# Designing a minibinder against a DUF6334 family protein

A tryptophan on a β-strand is the most distinctive residue of this site on a DUF6334 family protein from Alphaproteobacteria. Around it lie hydrophobic and small polar side chains, bordered by charged loops. The binder has 87 residues. All structures and binding changes here are a computational model's predictions, not observations.

Target sequence: MSGLQFDWEAVAHKAVLQVMGRNERRMSDGSLSWDALALTVGDNAVVLTVTADTDEIVVCHEPVPRCEDWLVVPALADAVGKRLGWCWVATNYLGYRDSFTLALGDVAPDALEPRLTFLAEGCSLSCFNLTPRNA

Starting binder: MSELEKKIREALSKPEFDALIYVMPGPRENQLRVLVFIPKTVENPEKIVERIIEEIKKVVPNAKVLKTEVSDTEGRSKEIYTILFRV

Predicted structure:
């Protein structure tokens, strides 16, 4: 599985219980970035990190982070309570896996609709909501 | 379908687009999505989208665009266009 370090079926259809982030920063354009993000699912989490040299996303399935460095991310609260659908790892024009997209729904059509894209930029993560405006 | 995704991604890997472009599967087996992240400083983002569609049709002449959606994150430096098309 390209871009994933685990079988996505381990978390598919399960609810996101919380979104946590490490080293949250506000960028010059007003947007937020993080060194790492975790979507908690049951006793574990889907943990997103960034490779330092190539700005690639690594997606792991780990125990829920318990260090004081990890704080709730209010900006992503809309994901809480929603179930994980499909995910996509995509590459940029240089061939680096710098994009991770996920659906928030456990049945079609929502399970197949991209809703969040996480990008690796400048050795950190940013997040984009893909829900269409006024849809 | 993954071979077609690769061909489309390669065709769209052009620096003149001034956009981040990602190709992924659509909700049906014969559909693909292209996500386009365009800086808000670009004067004519619709023109970039038009050229992207033209490039897709060079690879897949029978491609049919089913919809184009815009997602705009308030306070962000980029707009996001999603192009859904059938091959």
């Amino acid at each position: 599985m390209s871009g994933l370090q685990f079988d996505w079926e381990a978390v598919a259809h399960k609810a996101v219980l919380q979104v946590m982030g490490r080293n949250e920063r506000r960028m010059s354009d007003g947007s937020l970035s993080w060194d790492a993000l975790a979507l908690t699912v049951g006793d574990n989490a889907v943990v997103l990190t960034v490779t330092a040299d190539t700005d690639e996303i690594v997606v792991c399935h780990e125990p829920v982070p318990r260090c004081e460095d990890w704080l709730v991310v209010p900006a992503l609260a809309d994901a809480v309570g929603k179930r994980l659908g499909w995910c996509w790892v995509a590459t940029n024009y240089l061939g680096y896996r710098d994009s991770f997209t996920l659906a928030l729904g456990d049945v079609a059509p929502d399970a197949l609709e991209p809703r969040l894209t996480f990008l690796a930029e400048g050795c950190s993560l940013s997040c984009f909501n893909l829900t269409p405006r006024n849809a | 379908m993954s071979e077609l995704e690769k061909k489309i991604r390669e065709a769209l890997s052009k620096p003149e687009f001034d956009a981040l472009i990602y190709v992924m599967p659509g909700p049906r087996e014969n559909q693909l999505r292209v996500l386009v992240f365009i800086p808000k400083t670009v004067e004519n983002p619709e023109k970039i989208v038009e050229r992207i569609i033209e490039e897709i049709k060079k690879v897949v002449p029978n491609a049919k665009v089913l919809k184009t959606e815009v997602s705009d994150t308030e306070g962000r430096s980029k707009e996001i266009y999603t192009i859904l098309f059938r091959v």

Each variant is built on the working design, the best so far, and compared with it.

## The binder's strands and loops

The first variant combines Y22E, P27N and T73V. Binder Tyr22 lies across target Ala90, Thr91, Asn92, Ser99 and Leu119 and hydrogen-bonds to Asp98. Binder Pro27 touches target Leu112, and Thr73 grazes target Asn129. Predicted affinity decreases sharply, and no reliable complex emerges. Replacing a broad ring with a negative charge beside Asp98 is a plausible cause.

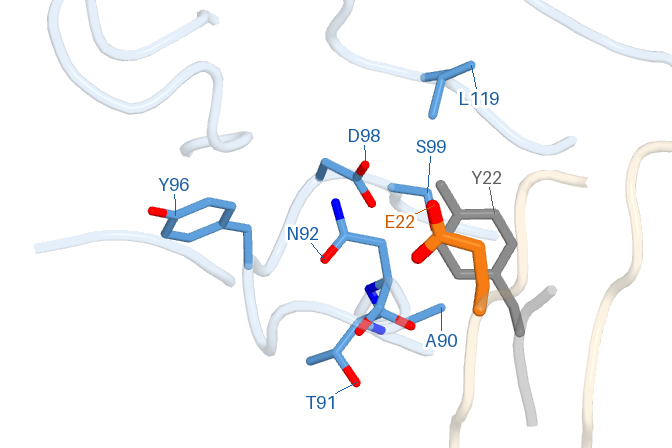
Y22E near target Ala90, Asp98 and Leu119, with the old side chain gray, the new one orange and target residues blue. Throughout, dashed lines are the polar contacts of just the one model drawn; the discussion ignores those that don't recur across predictions.

Next come R33A, R76Y and K78H. Binder Arg33 forms a salt bridge with target Glu113, bonds to the Leu112 backbone and touches Pro114. Binder Arg76 contacts target Ser31, Phe128 and the Cys127 backbone, while Lys78 brushes target Glu121. The variant ranks far lower, with no dependable placement. Alanine is probably too short to replace any of Arg33's contacts.

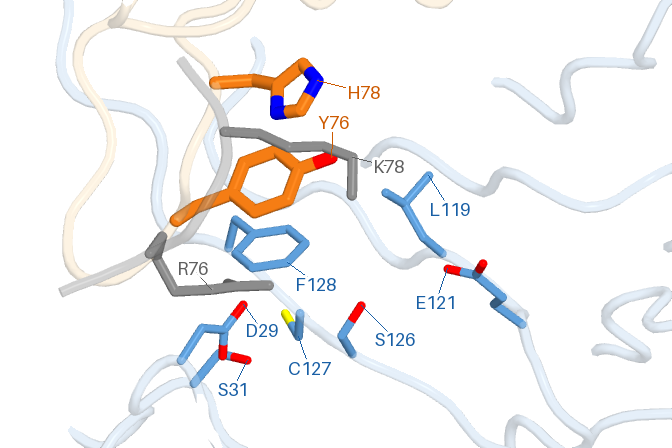
R76Y and K78H near target Ser31, Glu121, Cys127 and Phe128.

M24E alters a methionine resting on target Trp88 and Thr101, and V70P a valine whose backbone hydrogen-bonds to that of target Arg133. Predicted binding is much weaker and the pose uncertain. Either swap could be responsible: glutamate brings charge to a hydrophobic contact, and proline lacks the amide hydrogen used in strand pairing.

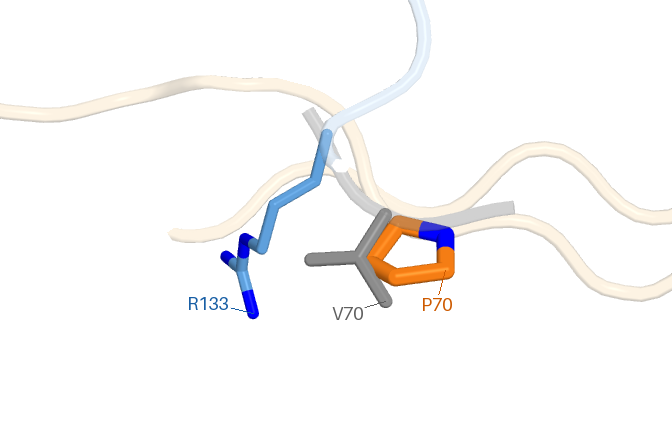
V70P beside target Arg133.

L35V and K78F change peripheral contacts: binder Leu35 only grazes target Thr117 and Leu130, as Lys78 does target Glu121. The pair badly underperforms in silico and yields no trustworthy pose. Such light contacts do not explain the loss.

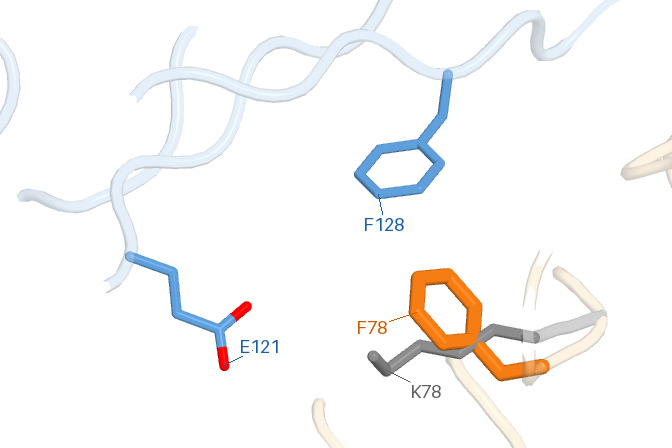
K78F near target Glu121 and Phe128.

## The edges of the interface

Another variant carries E69F, D72E and K78E. Binder Glu69 rests on target Pro132, Asp72 pairs with target Arg133, and Lys78 skims target Glu121. It ranks much lower. None of the new residues keeps a stable contact, and losses elsewhere, including binder Arg33's bridge to target Glu113, suggest a widely disturbed fit.

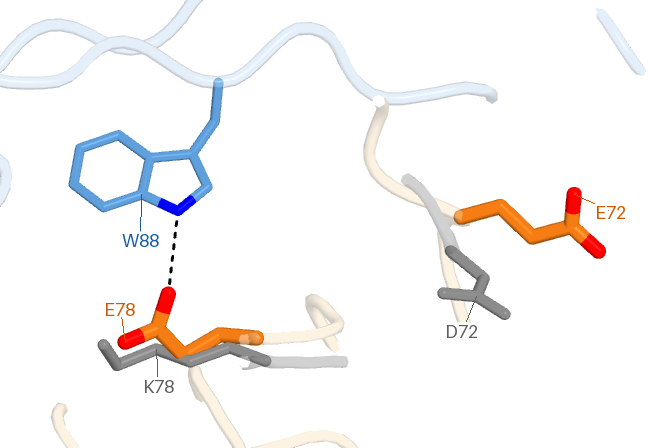
D72E and K78E with target Trp88, the old binder overlaid on the new pose.

S13E changes a helix residue touching target Tyr93, and P27V the loop proline on target Leu112. Predicted affinity decreases. Glu13 keeps its partner, Val27 meets target Trp86 instead, and binder Arg9 loses its hydrogen bond to target Thr91. The valine may loosen a loop that proline stiffens.

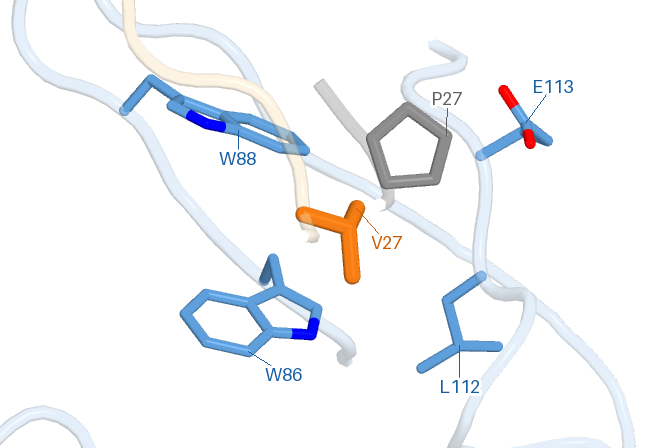
P27V among target Trp86, Trp88, Leu112 and Glu113.

L35Q, E69L and S77K affect the leucine near target Thr117, the glutamate on target Pro132 and a serine hydrogen-bonded to target Asp29. Predicted binding is far weaker. Gln35 bonds to Thr117 and Leu69 stays on Pro132, but Lys77 merely touches Asp29, and binder Pro25 leaves target Trp88. The added bond apparently cannot offset these losses.

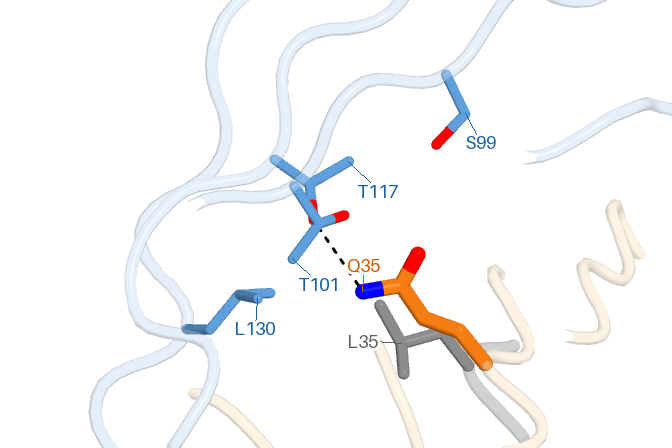
L35Q near target Thr101, Thr117 and Leu130.

D72S, R76E and I80L replace the aspartate paired with target Arg133, the arginine bonded to the target Cys127 backbone, and an isoleucine covering target Phe128 and Leu130. The variant falls far down the ranking. Ser72 hardly reaches Arg133, Glu76 retains only Phe128, and Leu80 only Leu130. All three contacts thin out, so the cost may be shared.

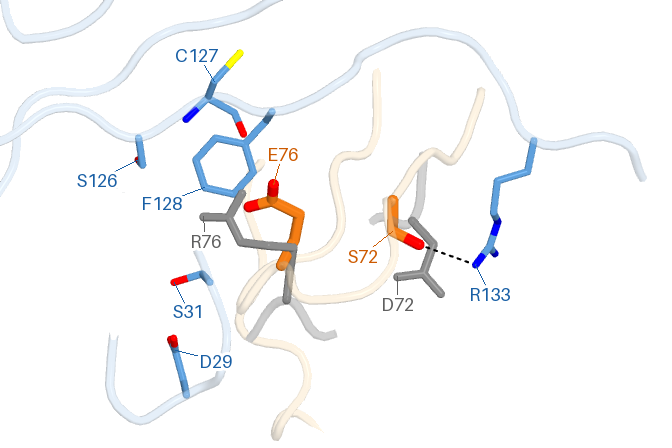
R76E and D72S with target Ser31, Cys127, Phe128 and Arg133.

## The face of the target's sheet

I21L, M24I and R33E involve an isoleucine grazing target Thr91, the methionine on target Trp88 and Thr101, and the arginine paired with target Glu113. This combination underperforms in silico. Leu21 changes little, and Glu33 finds a new salt bridge with target Arg115. However, Ile24 misses Thr101 and binder Phe37 leaves target Thr117, so reduced packing may outweigh the new pairing.

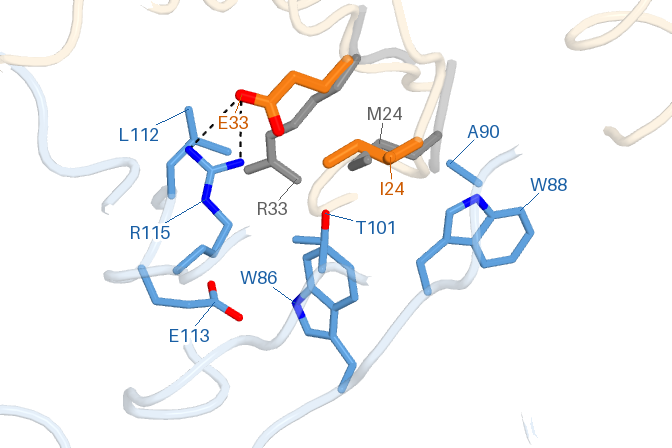
M24I and R33E near target Trp88, Thr101, Glu113 and Arg115.

Y22F removes the hydroxyl that bonds to target Asp98. It comes with L35H, near target Thr117, and I80L, over target Phe128 and Leu130. Predicted affinity drops steeply. The binder shifts, Phe22 and Leu80 hold no lasting contact, and His35 only skims target Thr101 and Thr117. The hydroxyl may help anchor the pose, though it is not tested alone.

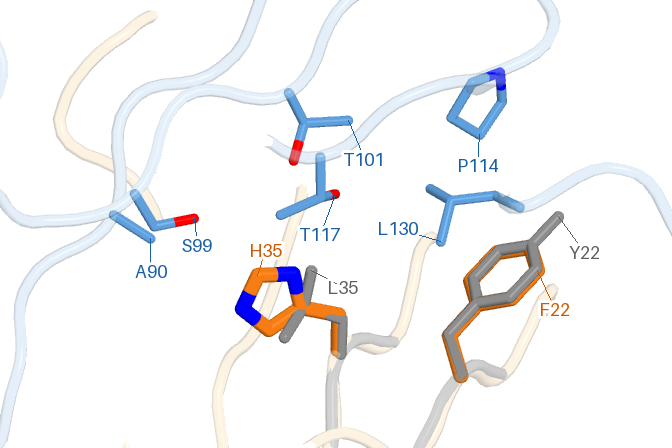
Y22F and L35H near target Ala90, Ser99 and Thr117, with the old binder overlaid on the new pose.

V23I, F37I and E69Y follow. Binder Val23 brushes target Ala90, Phe37 covers target Thr117, Leu119 and Phe128, and Glu69 touches target Pro132. The variant ranks far lower and has no convincing pose. Isoleucine probably cannot span the patch as a phenyl ring does.

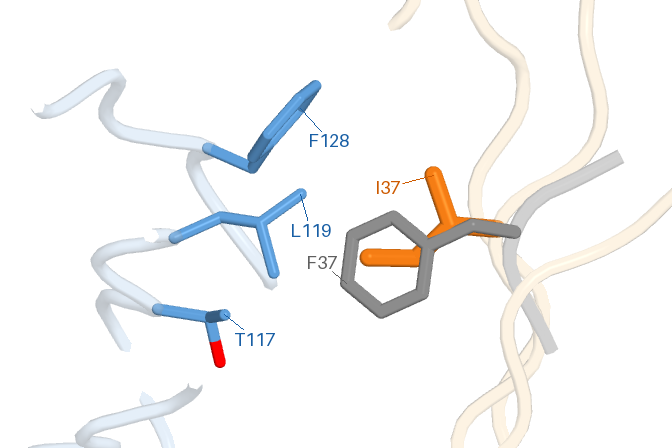
F37I facing target Thr117, Leu119 and Phe128.

## The Asp98 and Pro114 patches

Y22V and R33M put hydrophobic side chains where the binder bonds to target Asp98 and Glu113. Predicted binding is much weaker. Val22 hardly touches target Ala90, Ser99 and Leu119, and Met33 keeps only target Pro114. Both positions give up polar partners without gaining packing, a likely reason.

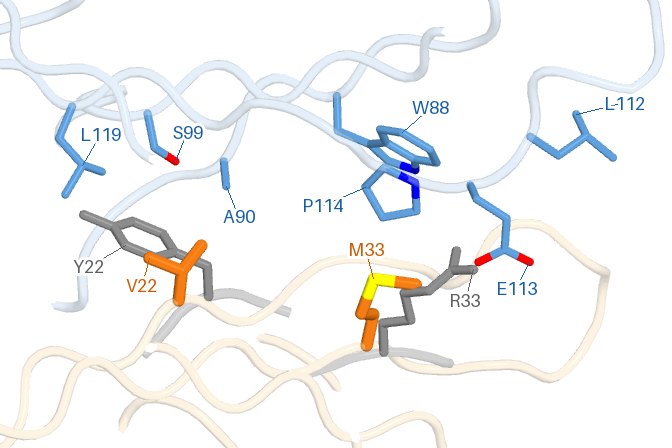
Y22V and R33M near target Ala90, Ser99, Glu113 and Pro114.

Y22K and R33Y revisit the residues bonded to target Asp98 and Glu113, alongside S77K at the serine bonded to target Asp29. Predicted affinity increases, and all three swaps enter the working design. Lys22 forms a salt bridge with Asp98 and bonds to the target Thr91 backbone while lying on Ala90 and Ser99. Tyr33 rests against target Trp88 and Pro114, and Lys77 only touches Asp29. Binder Glu69 also gains a bridge to target Arg115. Complementary charge and aromatic packing probably both help, though neither is isolated.

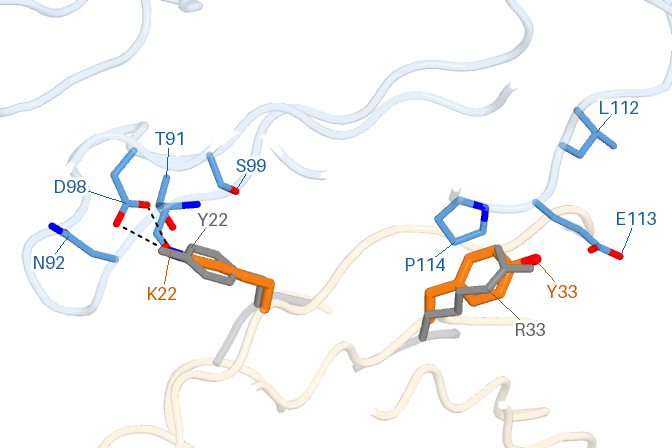
Y22K and R33Y near target Thr91, Asp98, Glu113 and Pro114.

K22R changes the lysine paired with target Asp98, while K77S restores the serine beside target Asp29. The variant outperforms the working design in silico and replaces it. Arg22 keeps the salt bridge and reaches target Asn92, but drops the Thr91 backbone bond. Ser77 again hydrogen-bonds to Asp29, and binder Arg9 and Phe37 recover target Thr91 and Leu119, respectively. The gain could come from either swap.

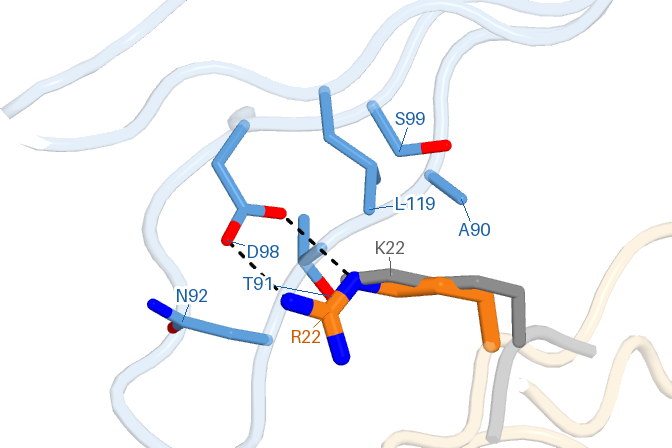
K22R among target Ala90, Asn92, Asp98 and Ser99.

## The segment from Cys127 to Arg133

R9I, L35E and S71D replace an arginine bonded to target Thr91, a leucine now packed against target Thr117 and Leu130, and a serine touching Leu130. A large decrease in predicted affinity follows. Ile9 meets target Tyr93 and Glu35 bonds to Thr117, but Asp71 only skims the target. Binder Val70 loses its backbone bond to target Arg133, and Tyr33 leaves target Trp88. Charges near Leu130 may unsettle the strand pairing.

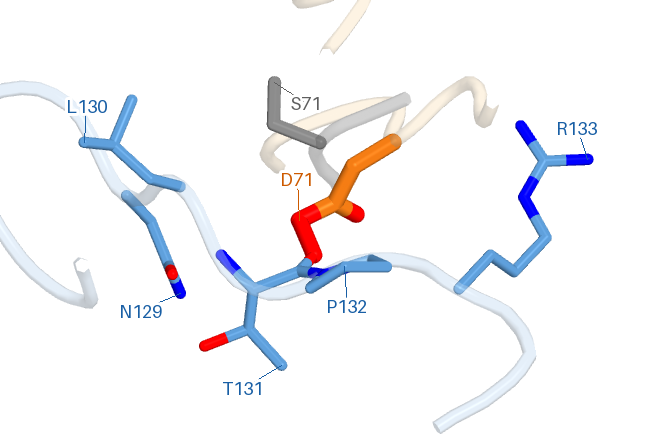
S71D along target Asn129 to Arg133.

R22K, R76Q and E79N change the arginine paired with target Asp98, the arginine contacting target Cys127 and Phe128, and a glutamate with no stable partner. Predicted binding is stronger, and these swaps are carried forward. Lys22 regains the target Thr91 backbone, Gln76 bonds to the target Asn129 backbone, and Asn79 remains uninvolved. Binder Asp72 gains a bridge to target Arg133, and Phe37 trades target Leu119 for Leu130. A closer fit along this segment may explain the gain. Because each exchange at position 22 comes with other swaps, lysine and arginine cannot be ranked.

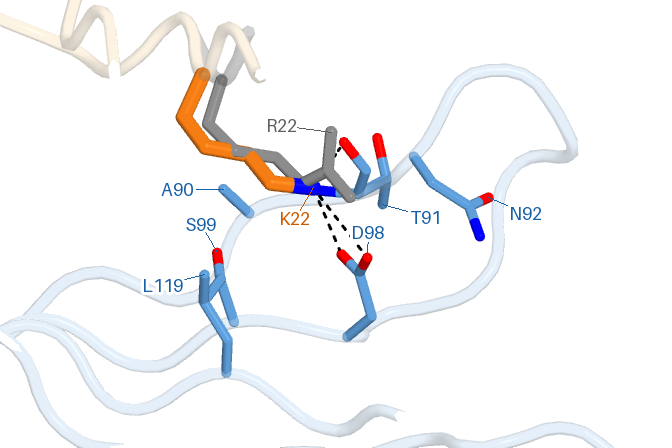
R22K near target Ala90, Thr91, Asp98 and Ser99.

P25E and Y33N alter two residues lying on target Trp88, and S71K a serine bonded to the target Asn129 and Thr131 backbones. The variant ranks lower. Glu25 keeps only a backbone bond to Trp88, and Asn33 just grazes target Pro114. Lys71 bonds to the target Leu130 backbone but approaches positively charged Arg115, which loses its bridge to binder Glu69. Lost ring packing and charge repulsion are both plausible causes.

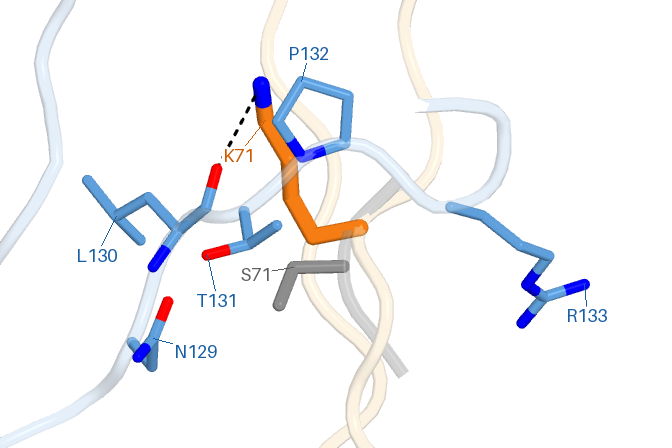
S71K along target Asn129 to Arg133.

## What the target wants

The best design carries Y22K, R33Y, R76Q and E79N. It ranks far above the start, with a confidently predicted interface.

Best binder: MSELEKKIREALSKPEFDALIKVMPGPRENQLYVLVFIPKTVENPEKIVERIIEEIKKVVPNAKVLKTEVSDTEGQSKNIYTILFRV

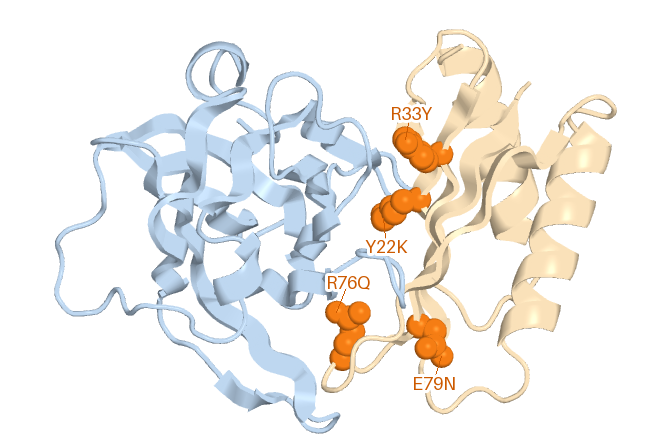
The whole complex, target pale blue and binder pale orange, with side chains that differ from the start as orange spheres.

The predictions favor a long, positive side chain at binder position 22, able to cross target Ala90 and Ser99 and pair with Asp98. Around target Trp88 and Pro114, they favor nonpolar and aromatic packing from binder Met24, Pro25 and Tyr33. Binder Phe37 and Ile80 supply hydrophobic cover for target Phe128 and Leu130, with Leu35 best left in place.

Along the target's 129–133 segment, the preferred binder offers backbone pairing at Val70 and neutral hydrogen bonders at Ser71 and Gln76. Binder Glu69 and Asp72 complement target Arg115 and Arg133, while Ser77 bonds to target Asp29.

The predictions disfavor acidic or purely hydrophobic residues at binder position 22, short side chains at 33, polar ones at 35, proline at 70 and charge at 71. Every variant combines swaps, so these preferences are inferences from combinations.